The target is the hydrogenase maturation nickel metallochaperone HypA.

Target sequence: MDDSPHHGAPPDEPHGPVRHVDGNALAGLLADVFAADMTMALLACGHCGQAGPLAAAVVEDDGAAAILRCRSCTRTLLTVLRADGRLSLRIGALARLDVAV

Starting nanobody binder, numbered sequentially along the chain: QVQLVESGGGLVQAGGSLRLSCAASGFTSSIDQMAWFRRAPGKEREFVAAINLKTGSLFYTDSVKGRFTISRDHAKNTVSLQMNSLRPEDTAVYYCAAGVLLESGGDYKLLVYWGQGTRVTVSA

Computed backbone of the complex, before any changes:
Amino acid sequence: MDDSPHHGAPPDEPHGPVRHVDGNALAGLLADVFAADMTMALLACGHCGQAGPLAAAVVEDDGAAAILRCRSCTRTLLTVLRADGRLSLRIGALARLDVAV
Amino acid sequence: QVQLVESGGGLVQAGGSLRLSCAASGFTSSIDQMAWFRRAPGKEREFVAAINLKTGSLFYTDSVKGRFTISRDHAKNTVSLQMNSLRPEDTAVYYCAAGVLLESGGDYKLLVYWGQGTRVTVSA
């Protein structure tokens, strides 16, 4: 008996519903990375060219991963992962991020 | 002196309308983006709406789409938020923010300014 439906799912990651929030919800985590308030960081999408504050982006967060999406074209700009005792940032279609310091 | 001043807050019944304004003064460089945020009692600040003043692009959080409109005043660095079909859950202190991207010698610096806030109360 092989339980194949769980292949590829990490056993210790949350599998709850994805929450659809704005980029302000992610700003706290990113503040630890950049030592800055990220709310009004200028975020430019490399796919569609739209640029606005990070808080205006769409965030999908399931507790283990937070995916930052362009509110205009829905492309993934950045993924923040907390797993295995590390924090990883995967860069997607993000063209530019300007941070206030 | 650089300053953002919000105005237009007040008490309104559910279903009513208010127009907030954010007047920017003392800026020596053009403003790149302006945004509205809100904070309800006991809650974290949340994004409401933004405008990129260089491109005209508009951004709204999902809960206000179709009810709120951000716009610029053609005469000045003034941004307004027209709030229609107001609900009790829109009750909050509303804050204006401005981002200025300075370019000097191939370097970039983002400056961010916040206003003091204006209170909006929506009664049932």

Every statement about structure or binding here rests on computation, not experiment.

## Design 1

The binder's Phe59 rests on target Ala51, Gly52 and Ala56, Leu101 on target Asp98, and Leu110 on target Ala41, Asp98, Val99 and Ala100. Does Phe59His/Leu101His/Leu110Val weaken or strengthen binding?

It greatly weakens predicted binding. No reliable pose emerges, perhaps because several hydrophobic contacts are eroded at once.

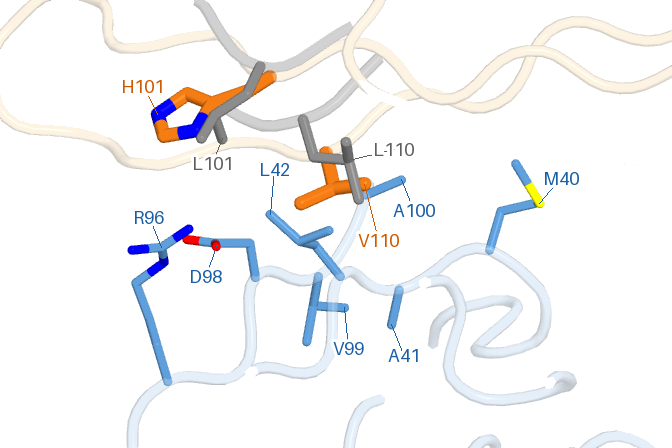
Leu110Val and Leu101His, overlaid on the earlier pose near target Asp98 and Ala100, with old side chains gray, new ones orange and target residues blue. Throughout, dashed lines are the polar contacts of just the one model drawn; only those that persist from model to model count as bonds in the text.

## Design 2

The binder's Gln33, in CDR1, hydrogen-bonds to the backbone of target Met40 and lies against Met40 and Pro53. Does Gln33Ile/Phe59His, which also replaces the ring over target Gly52, make the binder less effective?

Yes, it is predicted to be far less effective, with no dependable placement. Isoleucine cannot make glutamine's hydrogen bond, though Phe59His may share the blame.

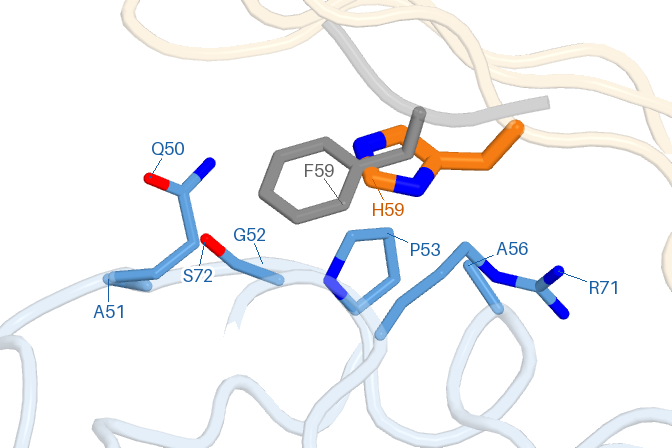
Phe59His beside target Ala51, Gly52 and Ala56.

## Design 3

The binder's Gln33 and Ala97 contact target Met40, and its Gly99 grazes it. Is there any binding penalty from Gln33Tyr/Ala97Tyr/Gly99Trp?

Yes, a large predicted penalty. No convincing complex forms, and three added aromatic side chains plausibly overcrowd this spot.

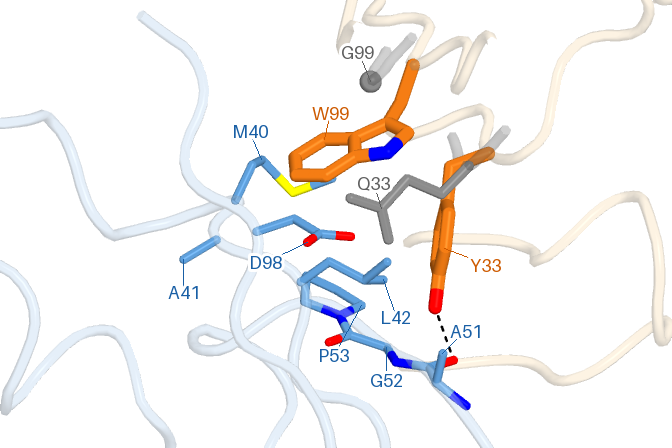
Gln33Tyr and Gly99Trp around target Met40 and Pro53.

## Design 4

In the binder's CDR3, Gly99 hardly reaches target Met40, Tyr108 has no lasting contact, and Leu110 covers target Ala41 and Asp98 through Ala100. If Gly99Asn/Tyr108Val/Leu110Tyr were made, would binding suffer?

No, predicted binding improves, and this becomes the running best. The binder's Asn99 lies against target Met40 and hydrogen-bonds to its backbone. Tyr110 covers target Asp98 through Ala100 and adds a backbone-to-backbone bond with target Val101. Elsewhere, binder Arg45 gains a hydrogen bond to target Asn24, while Leu101 leaves target Asp98. The new bonds probably help, but no single mutation can be credited.

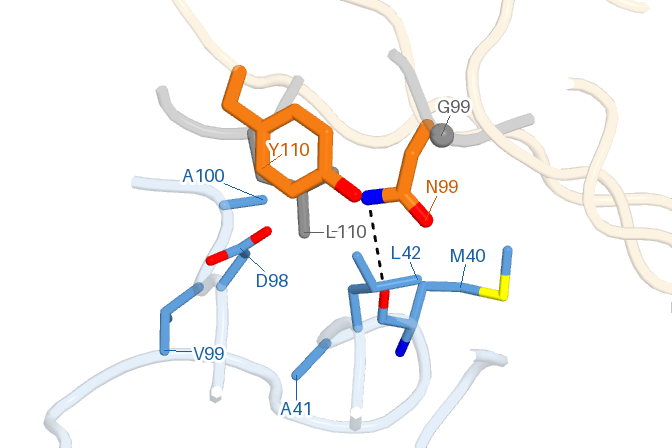
Leu110Tyr and Gly99Asn with target Met40 and Asp98 through Ala100.

## Design 5

The binder's Ala35 sits against target Met40, and its Phe59 against target Ala51, Gly52 and Ala56. Does binding rise after Ala35Tyr/Phe59Lys?

No, computed binding falls steeply, leaving no trustworthy pose. Tyrosine may be too large for alanine's space, and charged lysine may be a poor substitute for a flat ring over small residues.

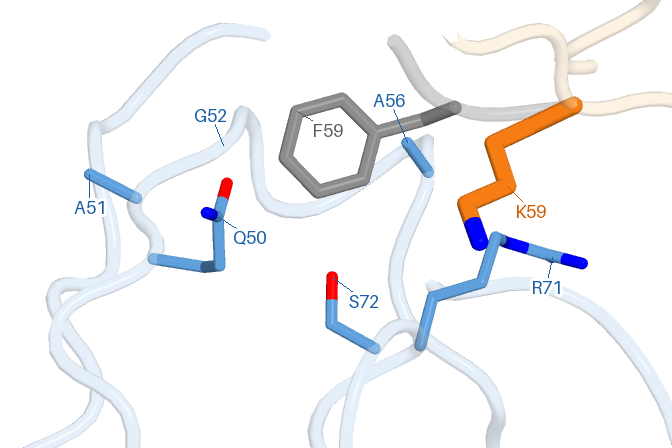
Phe59Lys near target Ala51, Ala56 and Arg71.

## Design 6

The binder's Tyr110 spans target Asp98 through Val101, while Leu111 only brushes target Ala100. Should Tyr110Thr/Leu111Phe count as a gain-of-binding variant?

No, it loses much predicted binding. Thr110 keeps the backbone bond to target Val101 but packs only against Ala100, and binder Phe111 remains peripheral. The binder also loses Arg45's added bond to target Asn24 and Phe47's packing on target Asp22. The backbone bond alone seems insufficient without broader coverage.

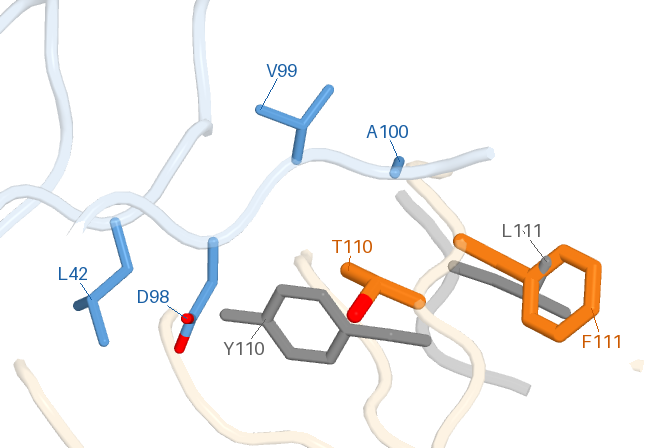
Tyr110Thr and Leu111Phe beside target Asp98, Val99 and Ala100.

## Design 7

The binder's Ala98 skims target Met40, Asn99 bonds to that residue's backbone, and Tyr110 lies along the target's C-terminal end. Does Ala98Trp/Asn99Ser/Tyr110Val strengthen or weaken binding?

It weakens modelled binding. The binder's Trp98 adds no real contact, Ser99 touches target Met40 without the hydrogen bond, and Val110 retains only target Ala100. The two shorter side chains probably lack the necessary reach.

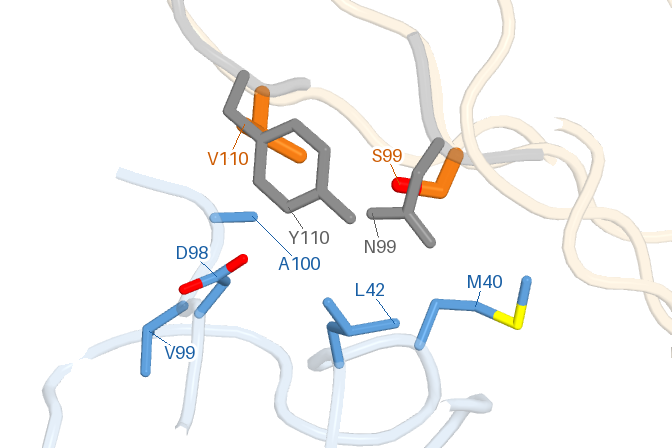
Tyr110Val and Asn99Ser with target Met40 and Ala100.

## Design 8

On the binder, Asp32 grazes target Leu42, Ser57 hydrogen-bonds to target Gln50, and Ala97 meets target Met40. Does Asp32Thr/Ser57Thr/Ala97Arg leave the binder less effective?

Yes, far less effective in the prediction, and its position becomes uncertain. A long, charged arginine beside a nonpolar methionine is a plausible cause, though it is not tested alone.

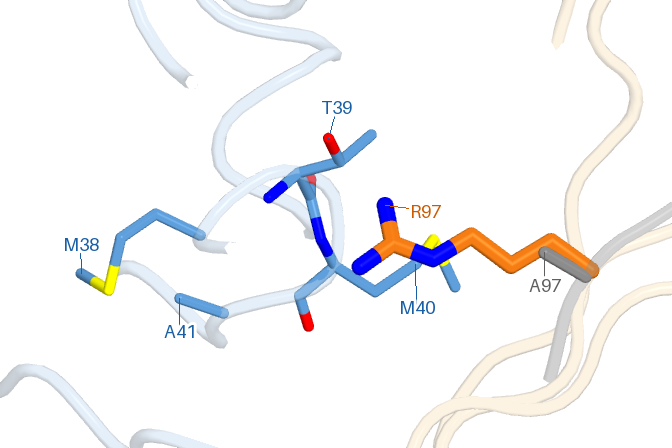
Ala97Arg, overlaid on the earlier pose near target Thr39 and Met40.

## Design 9

The binder's Ser57 and Asn99 hydrogen-bond to target Gln50 and the target Met40 backbone, respectively. Any binding penalty from Ser57Leu/Asn99Trp?

Yes, a heavy one is predicted. There is no reliable pose to inspect, but trading two compact polar groups for hydrophobic bulk may disrupt both bonding and fit.

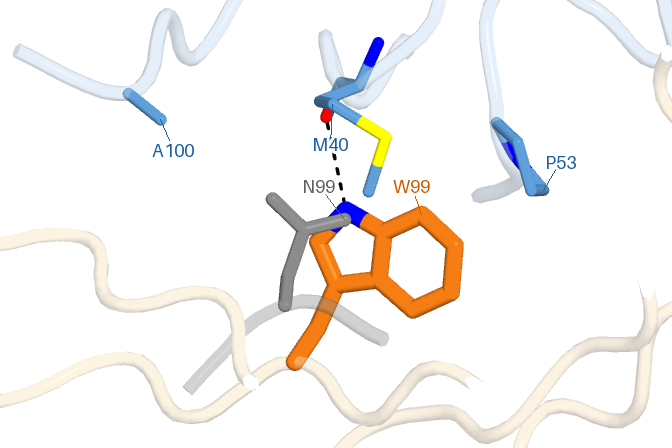
Asn99Trp near target Met40 and Pro53.

## Design 10

The binder's Gln33 bonds to the target Met40 backbone and touches target Pro53, while Tyr110 follows target Asp98 through Val101. Would binding suffer with Gln33Phe/Tyr110Leu?

Yes, it is expected to suffer badly. Phe33 spreads across target Met40, Leu42, Gly52 and Pro53, and Leu110 still covers target Asp98 through Ala100. However, both positions lose their hydrogen bonds, and binder Arg45 loses one to target Asn24. Extra nonpolar contact apparently does not compensate.

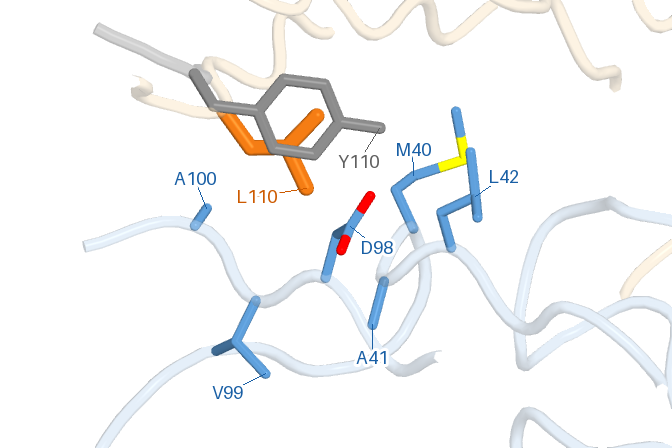
Tyr110Leu against target Asp98, Val99 and Ala100.

## Design 11

The binder's Ser57, in CDR2, hydrogen-bonds to target Gln50, and Leu111 scarcely meets target Ala100. Does binding rise after Ser57Asp/Leu111Ser?

Yes, predicted binding rises, and both mutations join the running best. Asp57 rests against target Gln50 and hydrogen-bonds to the backbone of target Ala51, while binder Ser111 stays marginal. A carboxylate is a good acceptor for a strand's exposed backbone amide, which may explain the gain, although the two mutations are not separated.

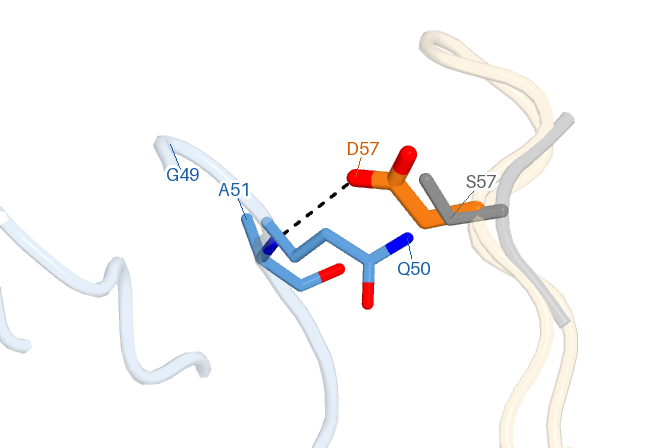
Ser57Asp beside target Gly49, Gln50 and Ala51.

## Design 12

The binder's Asp57 holds the target Ala51 backbone, and Tyr110 covers target Asp98 through Ala100, now without the Val101 bond. Is Asp57Ile/Tyr110Phe a gain-of-binding variant?

No, the computed loss is large. Ile57 touches target Gln50 but loses the hydrogen bond, while binder Phe110 keeps tyrosine's packing partners. Binder Gln33 shifts its packing from target Met40 to Leu42 and Gly52, and Phe59 leaves target Gln50. The missing bond is a likely cause, though tyrosine's hydroxyl may also matter.

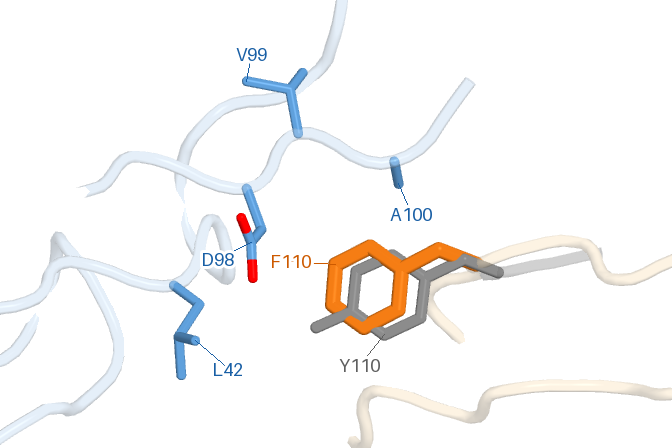
Tyr110Phe with target Leu42 and Asp98 through Ala100.

## Design 13

The binder's Gln33 engages target Met40 and Pro53, whereas Ser111 only skims target Ala100. Does Gln33Asp/Ser111Val weaken or strengthen binding?

It sharply weakens predicted binding. Asp33 hardly reaches target Met40 or Leu42, and binder Val111 remains at the edge. Aspartate is shorter than glutamine and lacks its hydrogen-bond donor, so polarity alone appears insufficient.

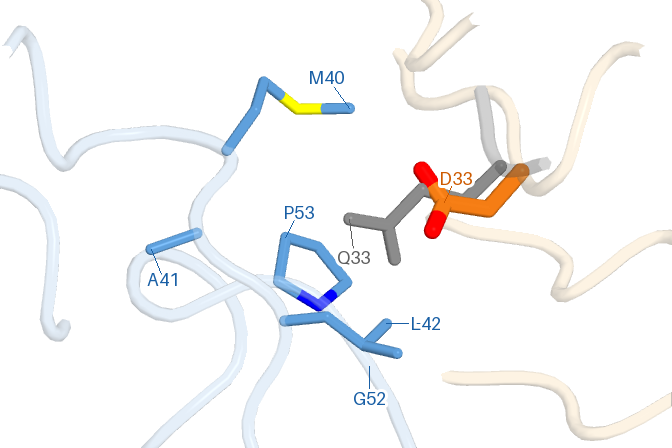
Gln33Asp near target Met40, Leu42 and Pro53.

## Design 14

The binder's Gln33 and Asp57 bond to the target backbone at Met40 and Ala51, respectively. Does Gln33Ile/Asp57Ser render the binder less effective?

Yes, it is modelled as less effective. Ile33 contacts target Met40, Leu42, Gly52 and Pro53, and Ser57 again bonds to target Gln50. Both bonds to the backbone are gone, which likely outweighs the wider packing.

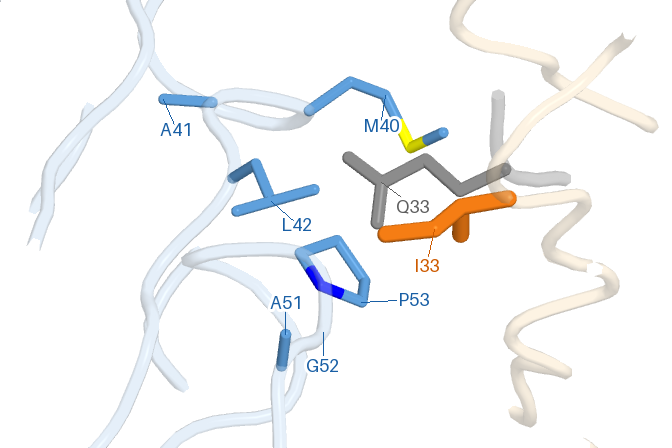
Gln33Ile among target Met40, Leu42, Gly52 and Pro53.

## Design 15

The binder's Ala35 and Asn99 both sit against target Met40, with Asn99 also bonding to its backbone. Does Ala35Phe/Asn99Leu carry a binding penalty?

Yes, a severe predicted penalty. The binder adopts a different pose, with Phe35 on target Met40 and Pro53, and Leu99 just brushing target Leu42. The larger ring may displace the binder, and leucine cannot replace the hydrogen bond.

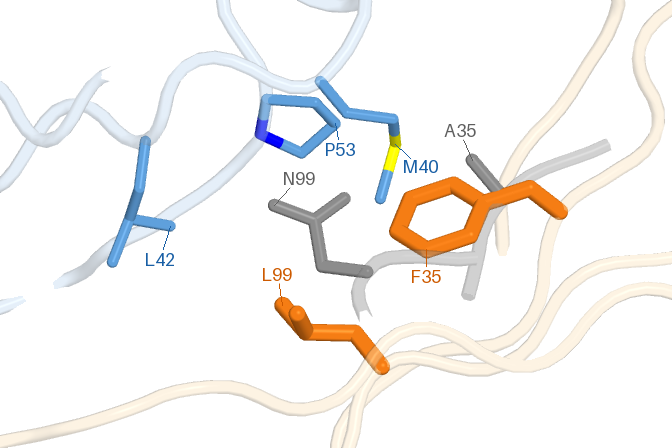
Ala35Phe and Asn99Leu with target Met40, Leu42 and Pro53.

## Design 16

The binder's Gln33 and Asn99 both bond to the target Met40 backbone, while Ser111 grazes target Ala100. If Gln33Glu/Asn99Trp/Ser111Leu were made, would binding suffer?

Yes, computed binding suffers greatly. The pose shifts: Glu33 forms a salt bridge with target Arg71, Trp99 meets target Pro53, and binder Leu111 has no lasting contact. Binder Ala35 also leaves target Met40. The new contacts seem a poor exchange for the hold on that methionine.

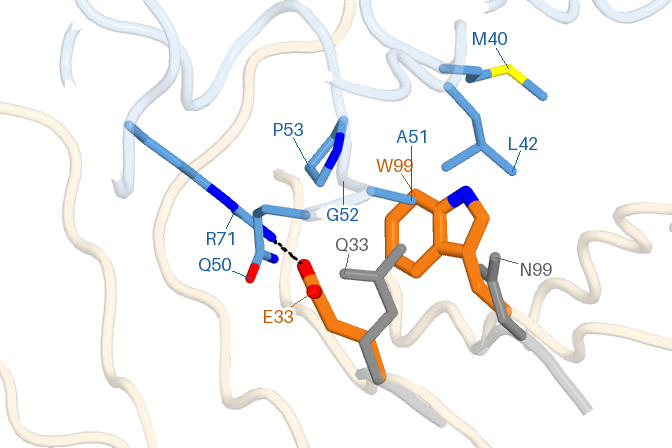
Gln33Glu and Asn99Trp near target Met40, Pro53 and Arg71, with the old binder overlaid on the new pose.

## Design 17

The binder's Gln33 and Asn99 bond to the target backbone at Met40, and its Asp57 does so at Ala51. Does binding rise after Gln33Ile/Asp57Ser/Asn99Trp?

No, predicted binding drops steeply. Ile33 meets target Leu42, Gly52 and Pro53, and Ser57 bonds to target Gln50. Trp99 keeps a bond to the target Met40 backbone, but the pose shifts, separating binder Ala35 from target Met40 and binder Phe37 from target Thr39. Only Asn99Trp distinguishes this from the milder loss in Design 14, suggesting that its bulk hurts even when the bond survives.

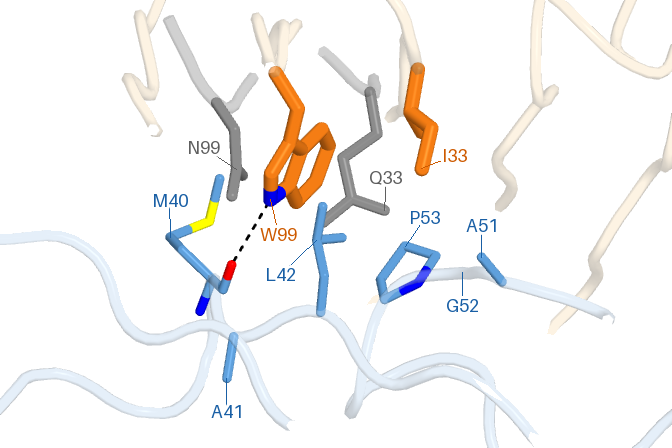
Gln33Ile and Asn99Trp around target Met40, Leu42 and Pro53.

## Design 18

The binder's Asn52 bonds to the target Ala51 backbone, Ala97 touches target Met40, and Tyr110 covers target Asp98 through Ala100. Should Asn52Asp/Ala97Gly/Tyr110Lys be considered a gain-of-binding variant?

No, a large loss is predicted. All three new residues make only glancing contact, and binder Asp57 loses its bond to target Ala51. The binder's Asp52 and Asp57 may repel each other, while glycine and lysine give up packing.

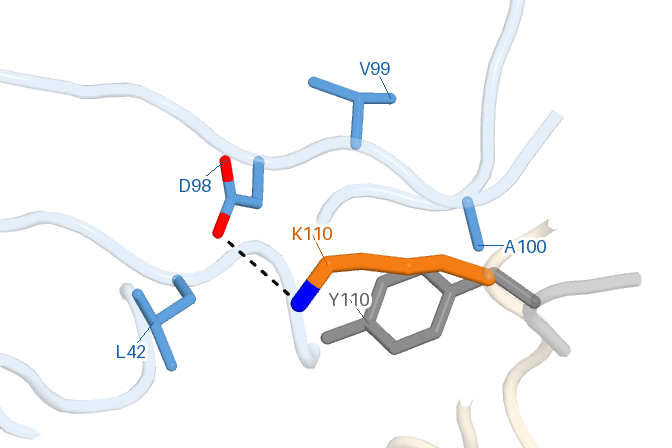
Tyr110Lys near target Asp98, Val99 and Ala100.

## Design 19

The binder's Gln33 and Asn99 hold the target Met40 backbone, and Tyr110 lies over target Asp98 through Ala100. Does Gln33Phe/Asn99Val/Tyr110Trp weaken or strengthen binding?

It greatly weakens expected binding. No credible pose remains to explain why, though removing both hydrogen-bonding amides probably contributes.

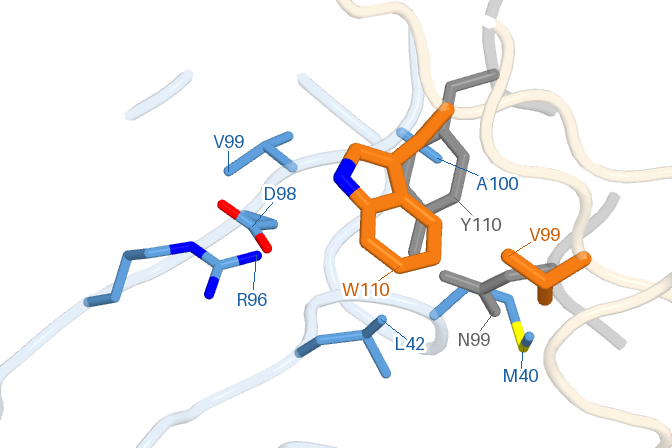
Tyr110Trp and Asn99Val with target Met40 and Asp98 through Ala100.

## What does HypA want from a binder?

The best overall is Design 11, carrying Ser57Asp/Gly99Asn/Tyr108Val/Leu110Tyr/Leu111Ser: QVQLVESGGGLVQAGGSLRLSCAASGFTSSIDQMAWFRRAPGKEREFVAAINLKTGDLFYTDSVKGRFTISRDHAKNTVSLQMNSLRPEDTAVYYCAANVLLESGGDVKYSVYWGQGTRVTVSA

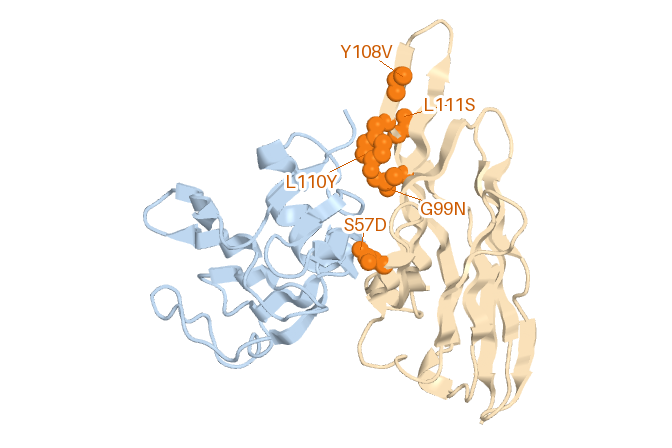
The final complex, with the target pale blue, the binder pale orange and side chains that differ from the start as orange spheres.

This design is predicted to bind better than the start, with moderate confidence in its interface. Because mutations come in groups, preferences at single positions are inferences.

The predictions favor compact polar side chains that reach the target's backbone: binder Gln33 and Asn99 at target Met40, and binder Asn52 and Asp57 at target Ala51. They also favor small alanines at binder positions 35 and 97 beside target Met40, Phe59 over the target strand around Gly52, and Tyr110 across target Asp98 through Ala100. The binder's unmutated framework supplies further contacts through Phe37, Arg45, Phe47 and Trp114, plus a salt bridge from Asp62 to target Arg71. Binder positions 108 and 111 make little direct contact.

The predictions disfavor crowding target Met40 with bulky residues, shrinking binder Tyr110, and trading hydrogen bonds to the target's backbone for more hydrophobic surface.